# Substitutions in an antibody Fv modelled against ribonucleoside-diphosphate reductase

The Fv covers a surface of an alphaproteobacterial ribonucleoside-diphosphate reductase made up of a strand with accessible backbone groups, a helix bearing several acidic side chains, and an adjoining, largely nonpolar patch of loops. All structures are computed, and every effect comes from comparing predicted interfaces, with nothing measured experimentally.

Target sequence: MTSTARTRLPHRRPVVTEKIDAFGKALFISAGLDPATGQVQEVFFAGGKEGSAMDAIMADVGVVISVALQHGVPAEALARSIARIPLSPLRPEDLDGRPVATVPASPVGATLDWIIEIGATAKESGHG

Starting Fv: VH: QITLKESGPTLVKPTQTLTLTCTVSGFSLLSANVHWIRQPPGKALEWLGVIKSDDDTTYNAAFMSRLTITKDNSKNQVVLTMNNMDPVDTATYYCARGRLHSKLLAYWGQGTLVTVSS VL: DIQMTQSPSSLSASVGDRVTITCKASQDIGDDLAWYQQKPGKAPKLLINDASNLNTGVPDRFSGSGYGTDFTFTISSLQPEDIATYFCQQYDELPLTFGQGTKLEIK

Heavy- and light-chain residues carry the prefixes H: and L:, and target residues have none. Numbering is sequential along each chain and follows no antibody scheme. Each design is built from and compared with the template, the best design up to that point.

In the starting complex, CDR-H3 spans the strand and the helix, reaching E18, I20, D21, D113 and E117. The light chain follows the strand, where L:D31 and L:D32 form salt bridges with K19, while CDR-H1 and CDR-H2 meet the loops.

Design 1. H:S53P in CDR-H2, combined with the framework substitution L:N49Y, ranks far lower than the starting Fv. In the template, H:S53 only grazes L87 and A101, and L:N49 hydrogen-bonds to the backbone of T17. Proline restricts the backbone and tyrosine adds bulk, but the variant cannot be placed reliably on the target, and this comparison alone does not tell which is responsible.

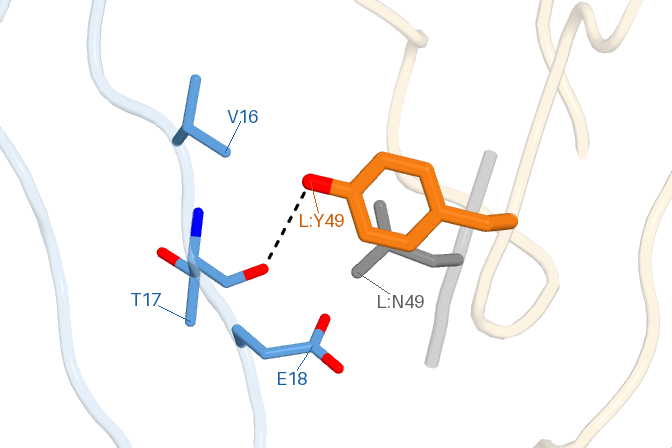
L:N49Y beside V16, T17 and E18, with the old side chain in gray, the new one in orange and target residues in blue. In every panel, a dashed line is a polar contact in that particular model; the text follows the consensus of the predictions, so the two can differ.

Design 2. H:S53P alone is predicted to improve binding. Where serine makes only glancing contact, the proline ring rests against L87, plausibly giving that leucine a compact nonpolar partner while stiffening CDR-H2. The result points to L:N49Y as the harmful change in design 1. Design 2 becomes the template.

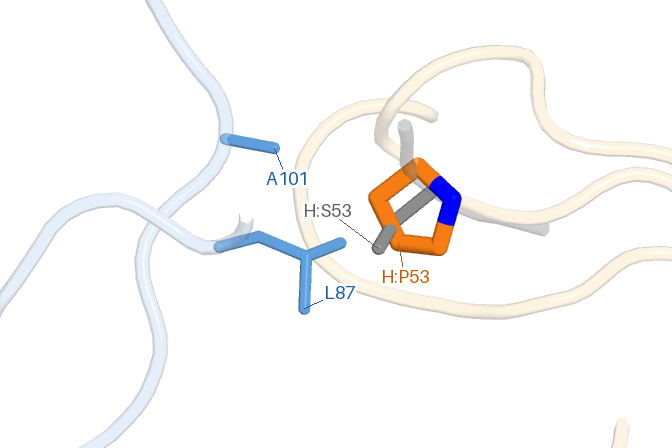
H:S53P shown with target residues L87 and A101.

Design 3. Together, H:L30K in CDR-H1 and H:G98S in CDR-H3 are predicted to be strongly deleterious. H:L30 lies against P99, V100 and A101 in the template, whereas H:G98 just brushes E117. Lysine may be a poor match for the nonpolar loop, or serine may disturb CDR-H3. No dependable complex emerges, and the two effects cannot be separated.

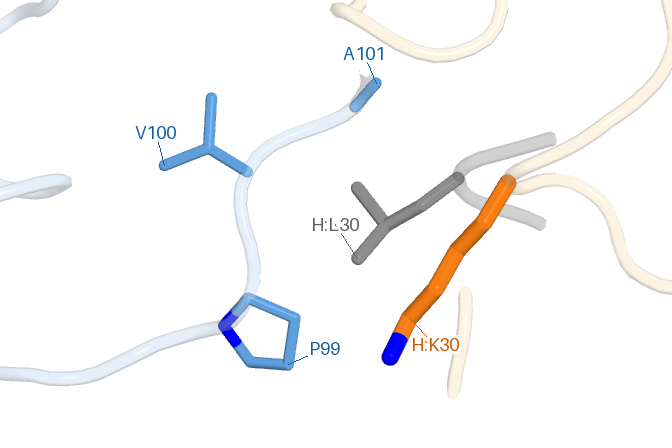
H:L30K next to P99, V100 and A101.

Design 4. With H:L104D in CDR-H3, the Fv is predicted to bind much worse. The leucine has only marginal contact with E18, so lost packing hardly explains why the variant has no well-defined binding mode. Aspartate could be repelled by E18, or the leucine could be needed to support the shape of its own loop.

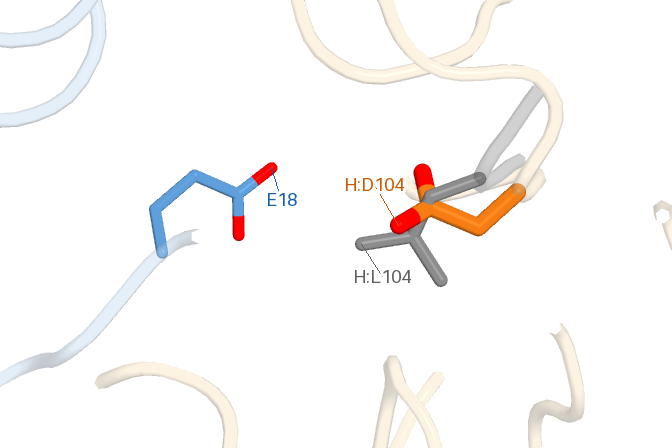
H:L104D and target residue E18.

Design 5. Pairing H:R99N in CDR-H3 with L:T56L in CDR-L2 gives a design that ranks far lower. In the template, H:R99 lies along E18 and E117 and forms a salt bridge with E18, while L:T56 touches A122. The variant's placement is uncertain. Asparagine lacks both the charge and the reach of arginine, a possible cause that this pair alone cannot establish.

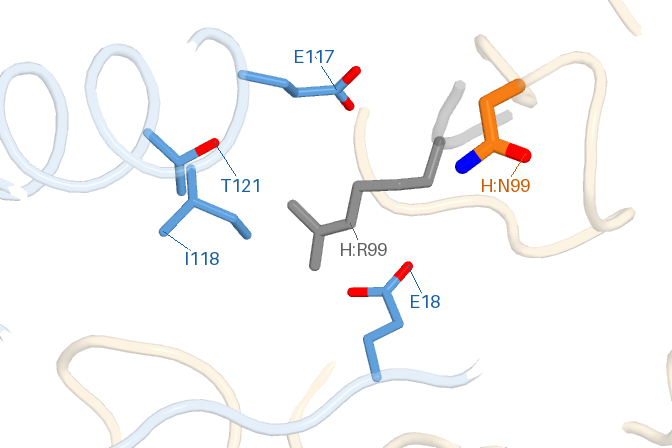
H:R99N among E18, E117, I118 and T121, with the variant superimposed on the template's pose.

Design 6. H:D54E in CDR-H2 and H:L104I in CDR-H3 are jointly predicted to impair binding severely. H:D54 sits against L87 and S88 in the template, and H:L104 is at the fringe of E18. Both substitutions preserve chemical character, yet the prediction settles on no clear arrangement. Side-chain length or branching therefore seems to matter at one or both positions.

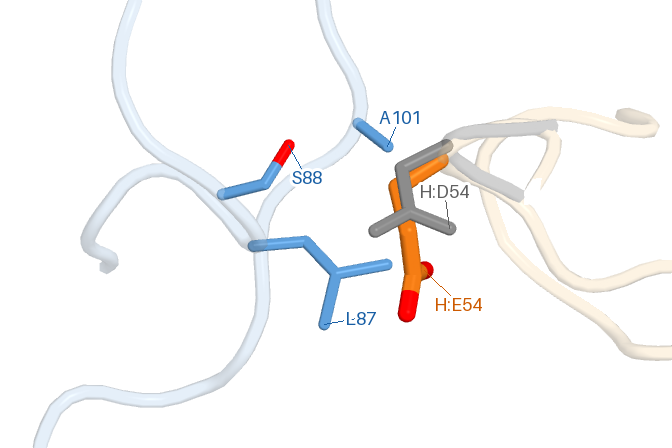
H:D54E near L87, S88 and A101, overlaid on the template's pose.

Design 7. The CDR-H2 substitution H:P53V ranks lower than the template. Valine keeps the contact with L87 and adds one with A101, but neighbouring H:D54 loses its packing against S88. Nonpolar contact alone thus appears insufficient, and proline's advantage may lie partly in the loop conformation it imposes.

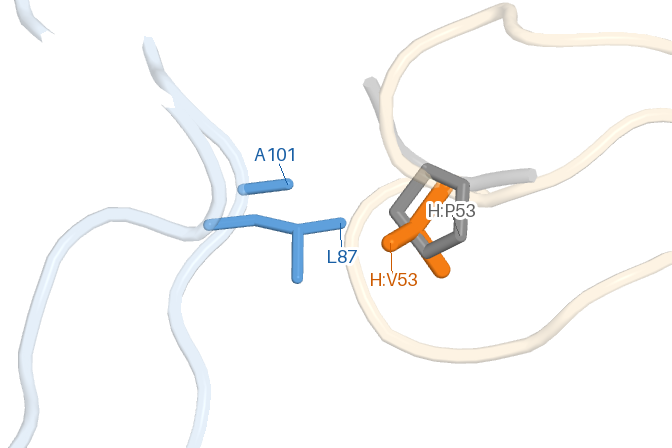
H:P53V alongside L87 and A101.

Design 8. At the same position, H:P53F is predicted to bind far worse. Proline's contact with L87 gives way to a complex too uncertain to interpret. Taken with the serine and valine variants, this suggests a site that accommodates a compact residue but has little room for an aromatic ring.

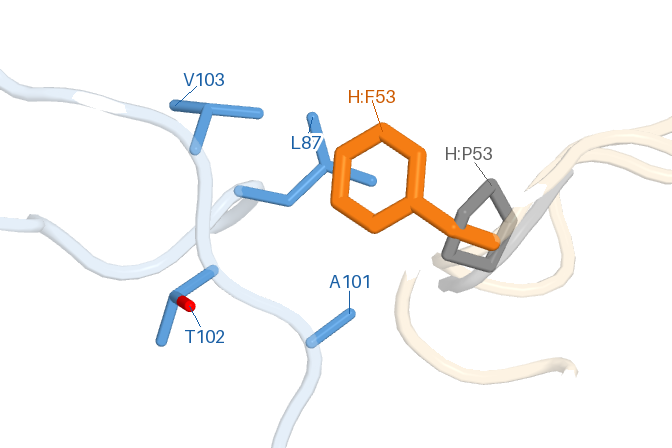
H:P53F laid onto the template's pose, with L87, A101, T102 and V103.

Design 9. L:T56L alone, in CDR-L2, is predicted to be beneficial. Threonine reaches only A122, whereas leucine also contacts V16 and T121, spanning strand and helix. The broader nonpolar contact apparently outweighs the loss of packing between H:L30 and V100. This result also implicates H:R99N in the outcome of design 5. Design 9, carrying H:S53P and L:T56L, becomes the template.

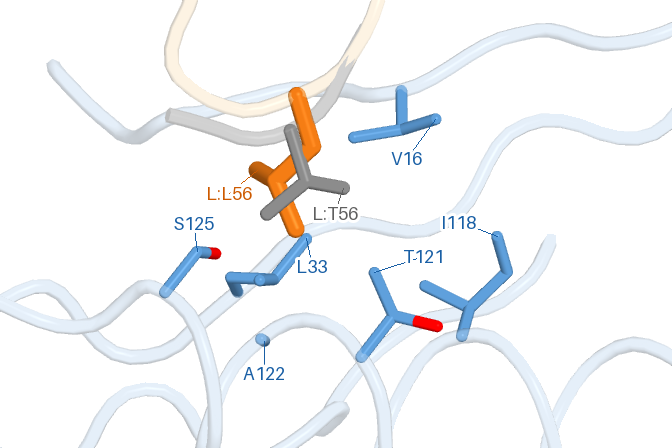
L:T56L with V16, T121, A122 and nearby target residues.

Design 10. L:L56N is predicted to impair binding. Asparagine retains the contact with V16 but gives up T121 and A122. Elsewhere, H:H101 gains packing against D113, and H:R99 loses a salt bridge that it makes with E117 in the current template. As asparagine is close to leucine in size, the site probably favors nonpolar character.

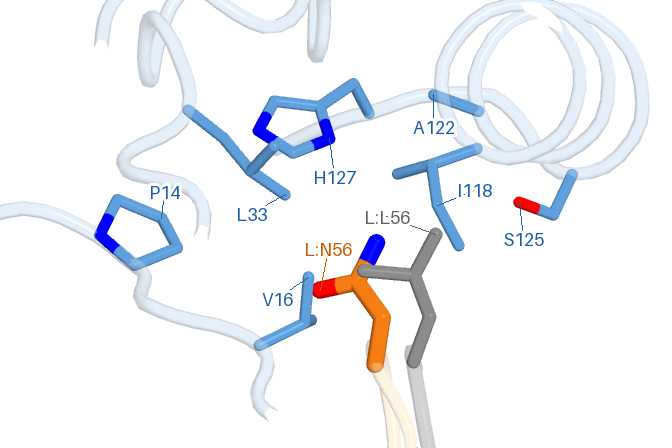
L:L56N with target residues including V16, L33, I118 and A122.

Design 11. On its own, the framework substitution L:N49Y ranks far lower. Tyrosine still hydrogen-bonds to the T17 backbone, but L:D50 now sits close to the like-charged E18. H:R99 loses its packing against E18 and its salt bridge with E117, and H:Q1 loses a backbone hydrogen bond to E124, although H:L30 regains V100. The larger ring seems to unsettle the wider interface even while preserving the local bond, consistent with design 1.

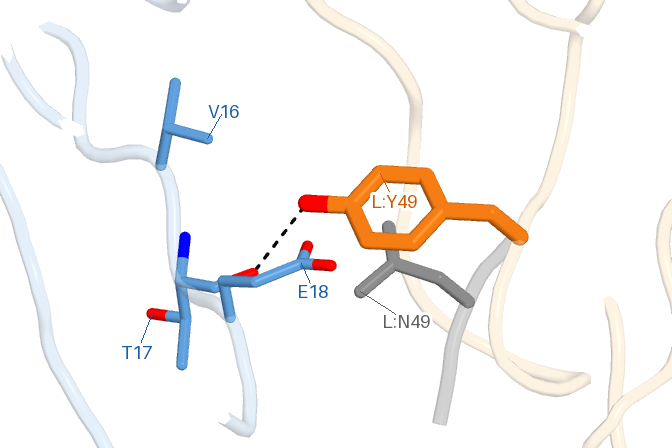
L:N49Y shown against V16, T17 and E18.

Design 12. H:R97N, at the base of CDR-H3, is predicted to be highly deleterious. The template's arginine forms a salt bridge with E117, which a short, neutral asparagine cannot reproduce, and the variant has no reliable docked position. As this is the only change, the charge pair is likely to be an important anchor on the helix.

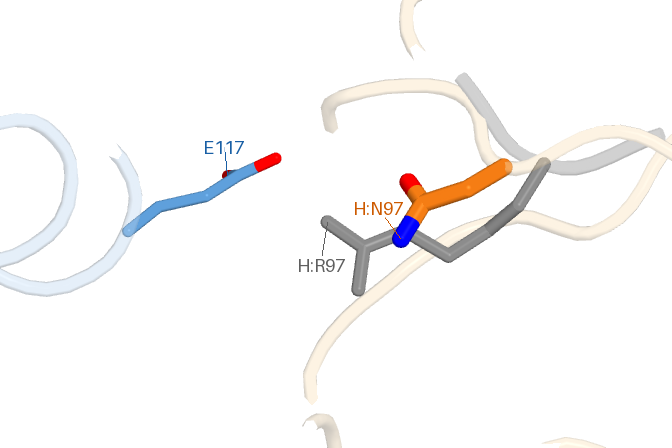
H:R97N and target residue E117.

Design 13. An Fv carrying H:L104W and H:Y107N, both in CDR-H3, is predicted to bind much worse. In this template H:L104 rests against E18, while H:Y107 lies against E117 and hydrogen-bonds to both E117 and T121. Tryptophan may crowd the loop, and asparagine may fall short of the helix. The modelled complex is too doubtful to show either, and neither substitution is tested alone.

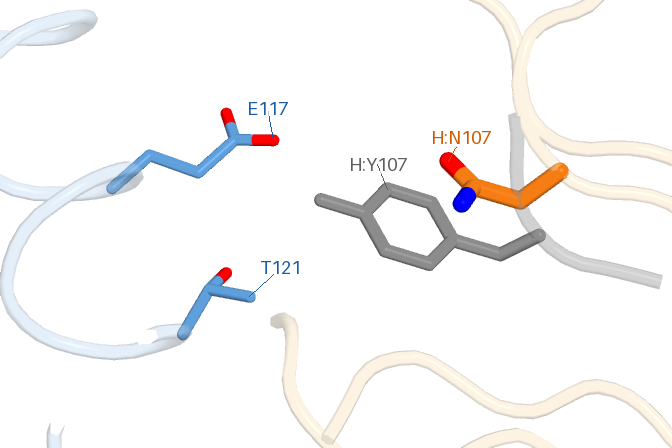
H:Y107N beside E117 and T121.

Design 14. H:R99A with the reversion L:L56T ranks far below the template. Alanine removes a side chain that pairs with E18 and E117, and threonine replaces the leucine spanning V16, T121 and A122. No convincing binding mode remains. Because this sequence differs from design 2 only by H:R99A, losing the arginine probably does much of the damage.

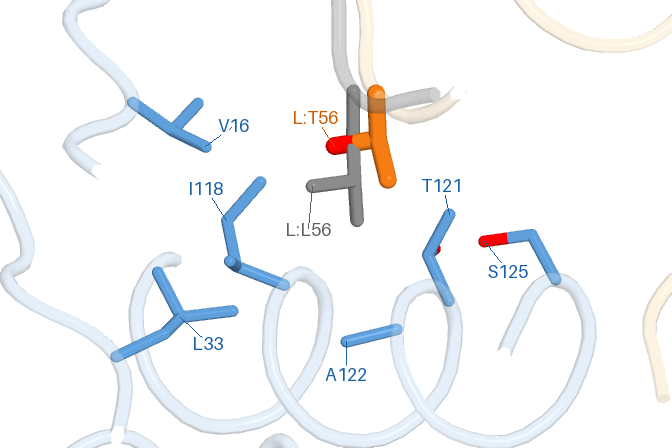
L:L56T near V16, T121 and A122, with the variant placed on the template's pose.

Design 15. L:N53T in CDR-L2 is predicted to be deleterious. Both side chains lie against T17, and the one evident loss is the salt bridge between H:R99 and E117. Threonine's branched shape may suit the strand less well, but the local contacts do not explain the result.

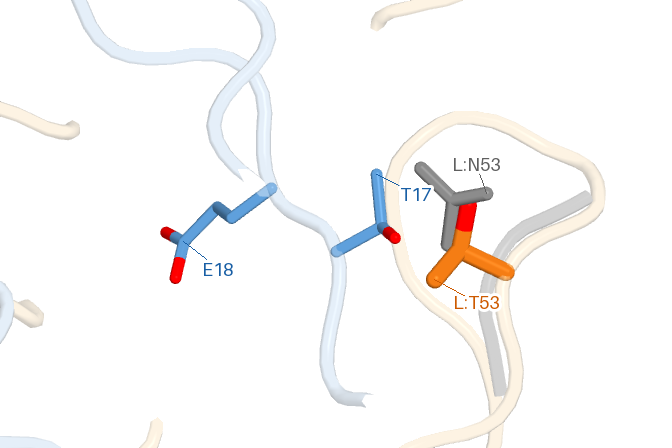
L:N53T next to T17 and E18.

Design 16. The combination of H:H101F in CDR-H3 and L:D32Y in CDR-L1 is predicted to be roughly neutral. Phenylalanine keeps histidine's contacts with I20, P104 and A110 and its backbone hydrogen bond with D21, but exchanges the hydrogen bond to D113 for packing. L:Y32 replaces a salt bridge to K19 with packing against K19 and D21 and a hydrogen bond to D21. The bridge between H:R99 and E117 is also lost. Gains and losses may cancel, and design 9 remains the template.

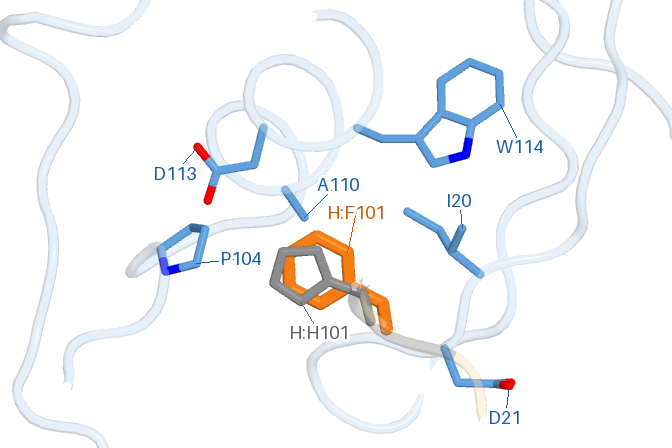
H:H101F among I20, D21, P104, A110, D113 and W114.

Design 17. With H:G98D and H:H101Y, both in CDR-H3, the Fv is predicted to bind better. Tyrosine preserves the contacts with I20, P104, A110 and the D21 backbone, and it both hydrogen-bonds to D113 and packs against it. H:D98, like the glycine it replaces, has no consistent target contact. The contacts suggest a benefit from tyrosine, but aspartate could act through loop shape, so neither can be credited alone. H:R99 again loses its bridge to E117, which therefore seems dispensable. Both substitutions are retained.

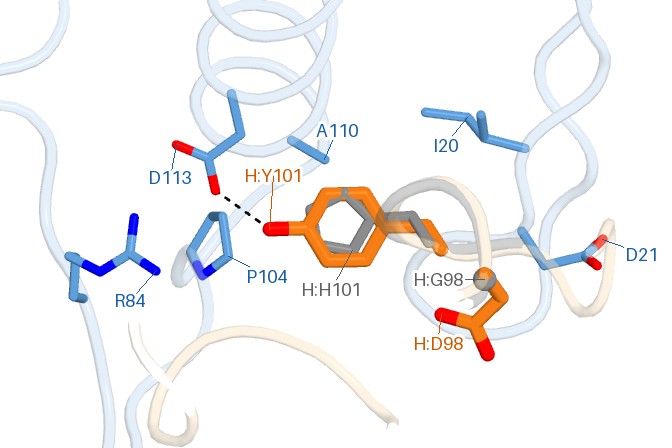
H:H101Y and H:G98D with I20, D21, R84, P104, A110 and D113.

Design 17 is the best overall. It carries H:S53P, H:G98D, H:H101Y and L:T56L and ranks far higher than the starting Fv, with an interface predicted at moderate confidence.

Final Fv: VH: QITLKESGPTLVKPTQTLTLTCTVSGFSLLSANVHWIRQPPGKALEWLGVIKPDDDTTYNAAFMSRLTITKDNSKNQVVLTMNNMDPVDTATYYCARDRLYSKLLAYWGQGTLVTVSS VL: DIQMTQSPSSLSASVGDRVTITCKASQDIGDDLAWYQQKPGKAPKLLINDASNLNLGVPDRFSGSGYGTDFTFTISSLQPEDIATYFCQQYDELPLTFGQGTKLEIK

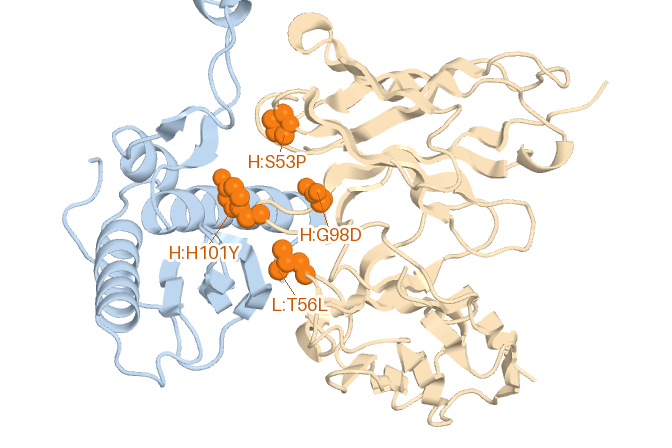
The final complex, with the target in pale blue, the Fv in pale orange and side chains that differ from the start as orange spheres.

Against this target, the predictions favor a CDR-H3 that meets the acidic surface with long, positive side chains, H:R97 for E117 and H:R99 for E18. An aromatic residue at H:101 fits against I20, P104 and A110, and the top-ranked design uses tyrosine, which also hydrogen-bonds to D113. Two nonpolar sites have support from single substitutions: proline is preferred at H:53 beside L87, and leucine at L:56 between V16, T121 and A122. Along the strand, the predictions favor asparagine at L:49 and L:53, both hydrogen-bonded to the T17 backbone in the final model. That model also keeps H:L30 on the nonpolar loop, H:D54 at S88, H:Y107 on the helix and light-chain aspartates around K19, although their individual contributions are not isolated.

The predictions disfavor short, neutral replacements for either arginine, aromatic bulk at H:53 or L:49, polar residues at L:56, and aspartate at H:104 near E18. Leucine is the safest choice at H:104, since every design that alters it, alone or in a pair, ranks far lower.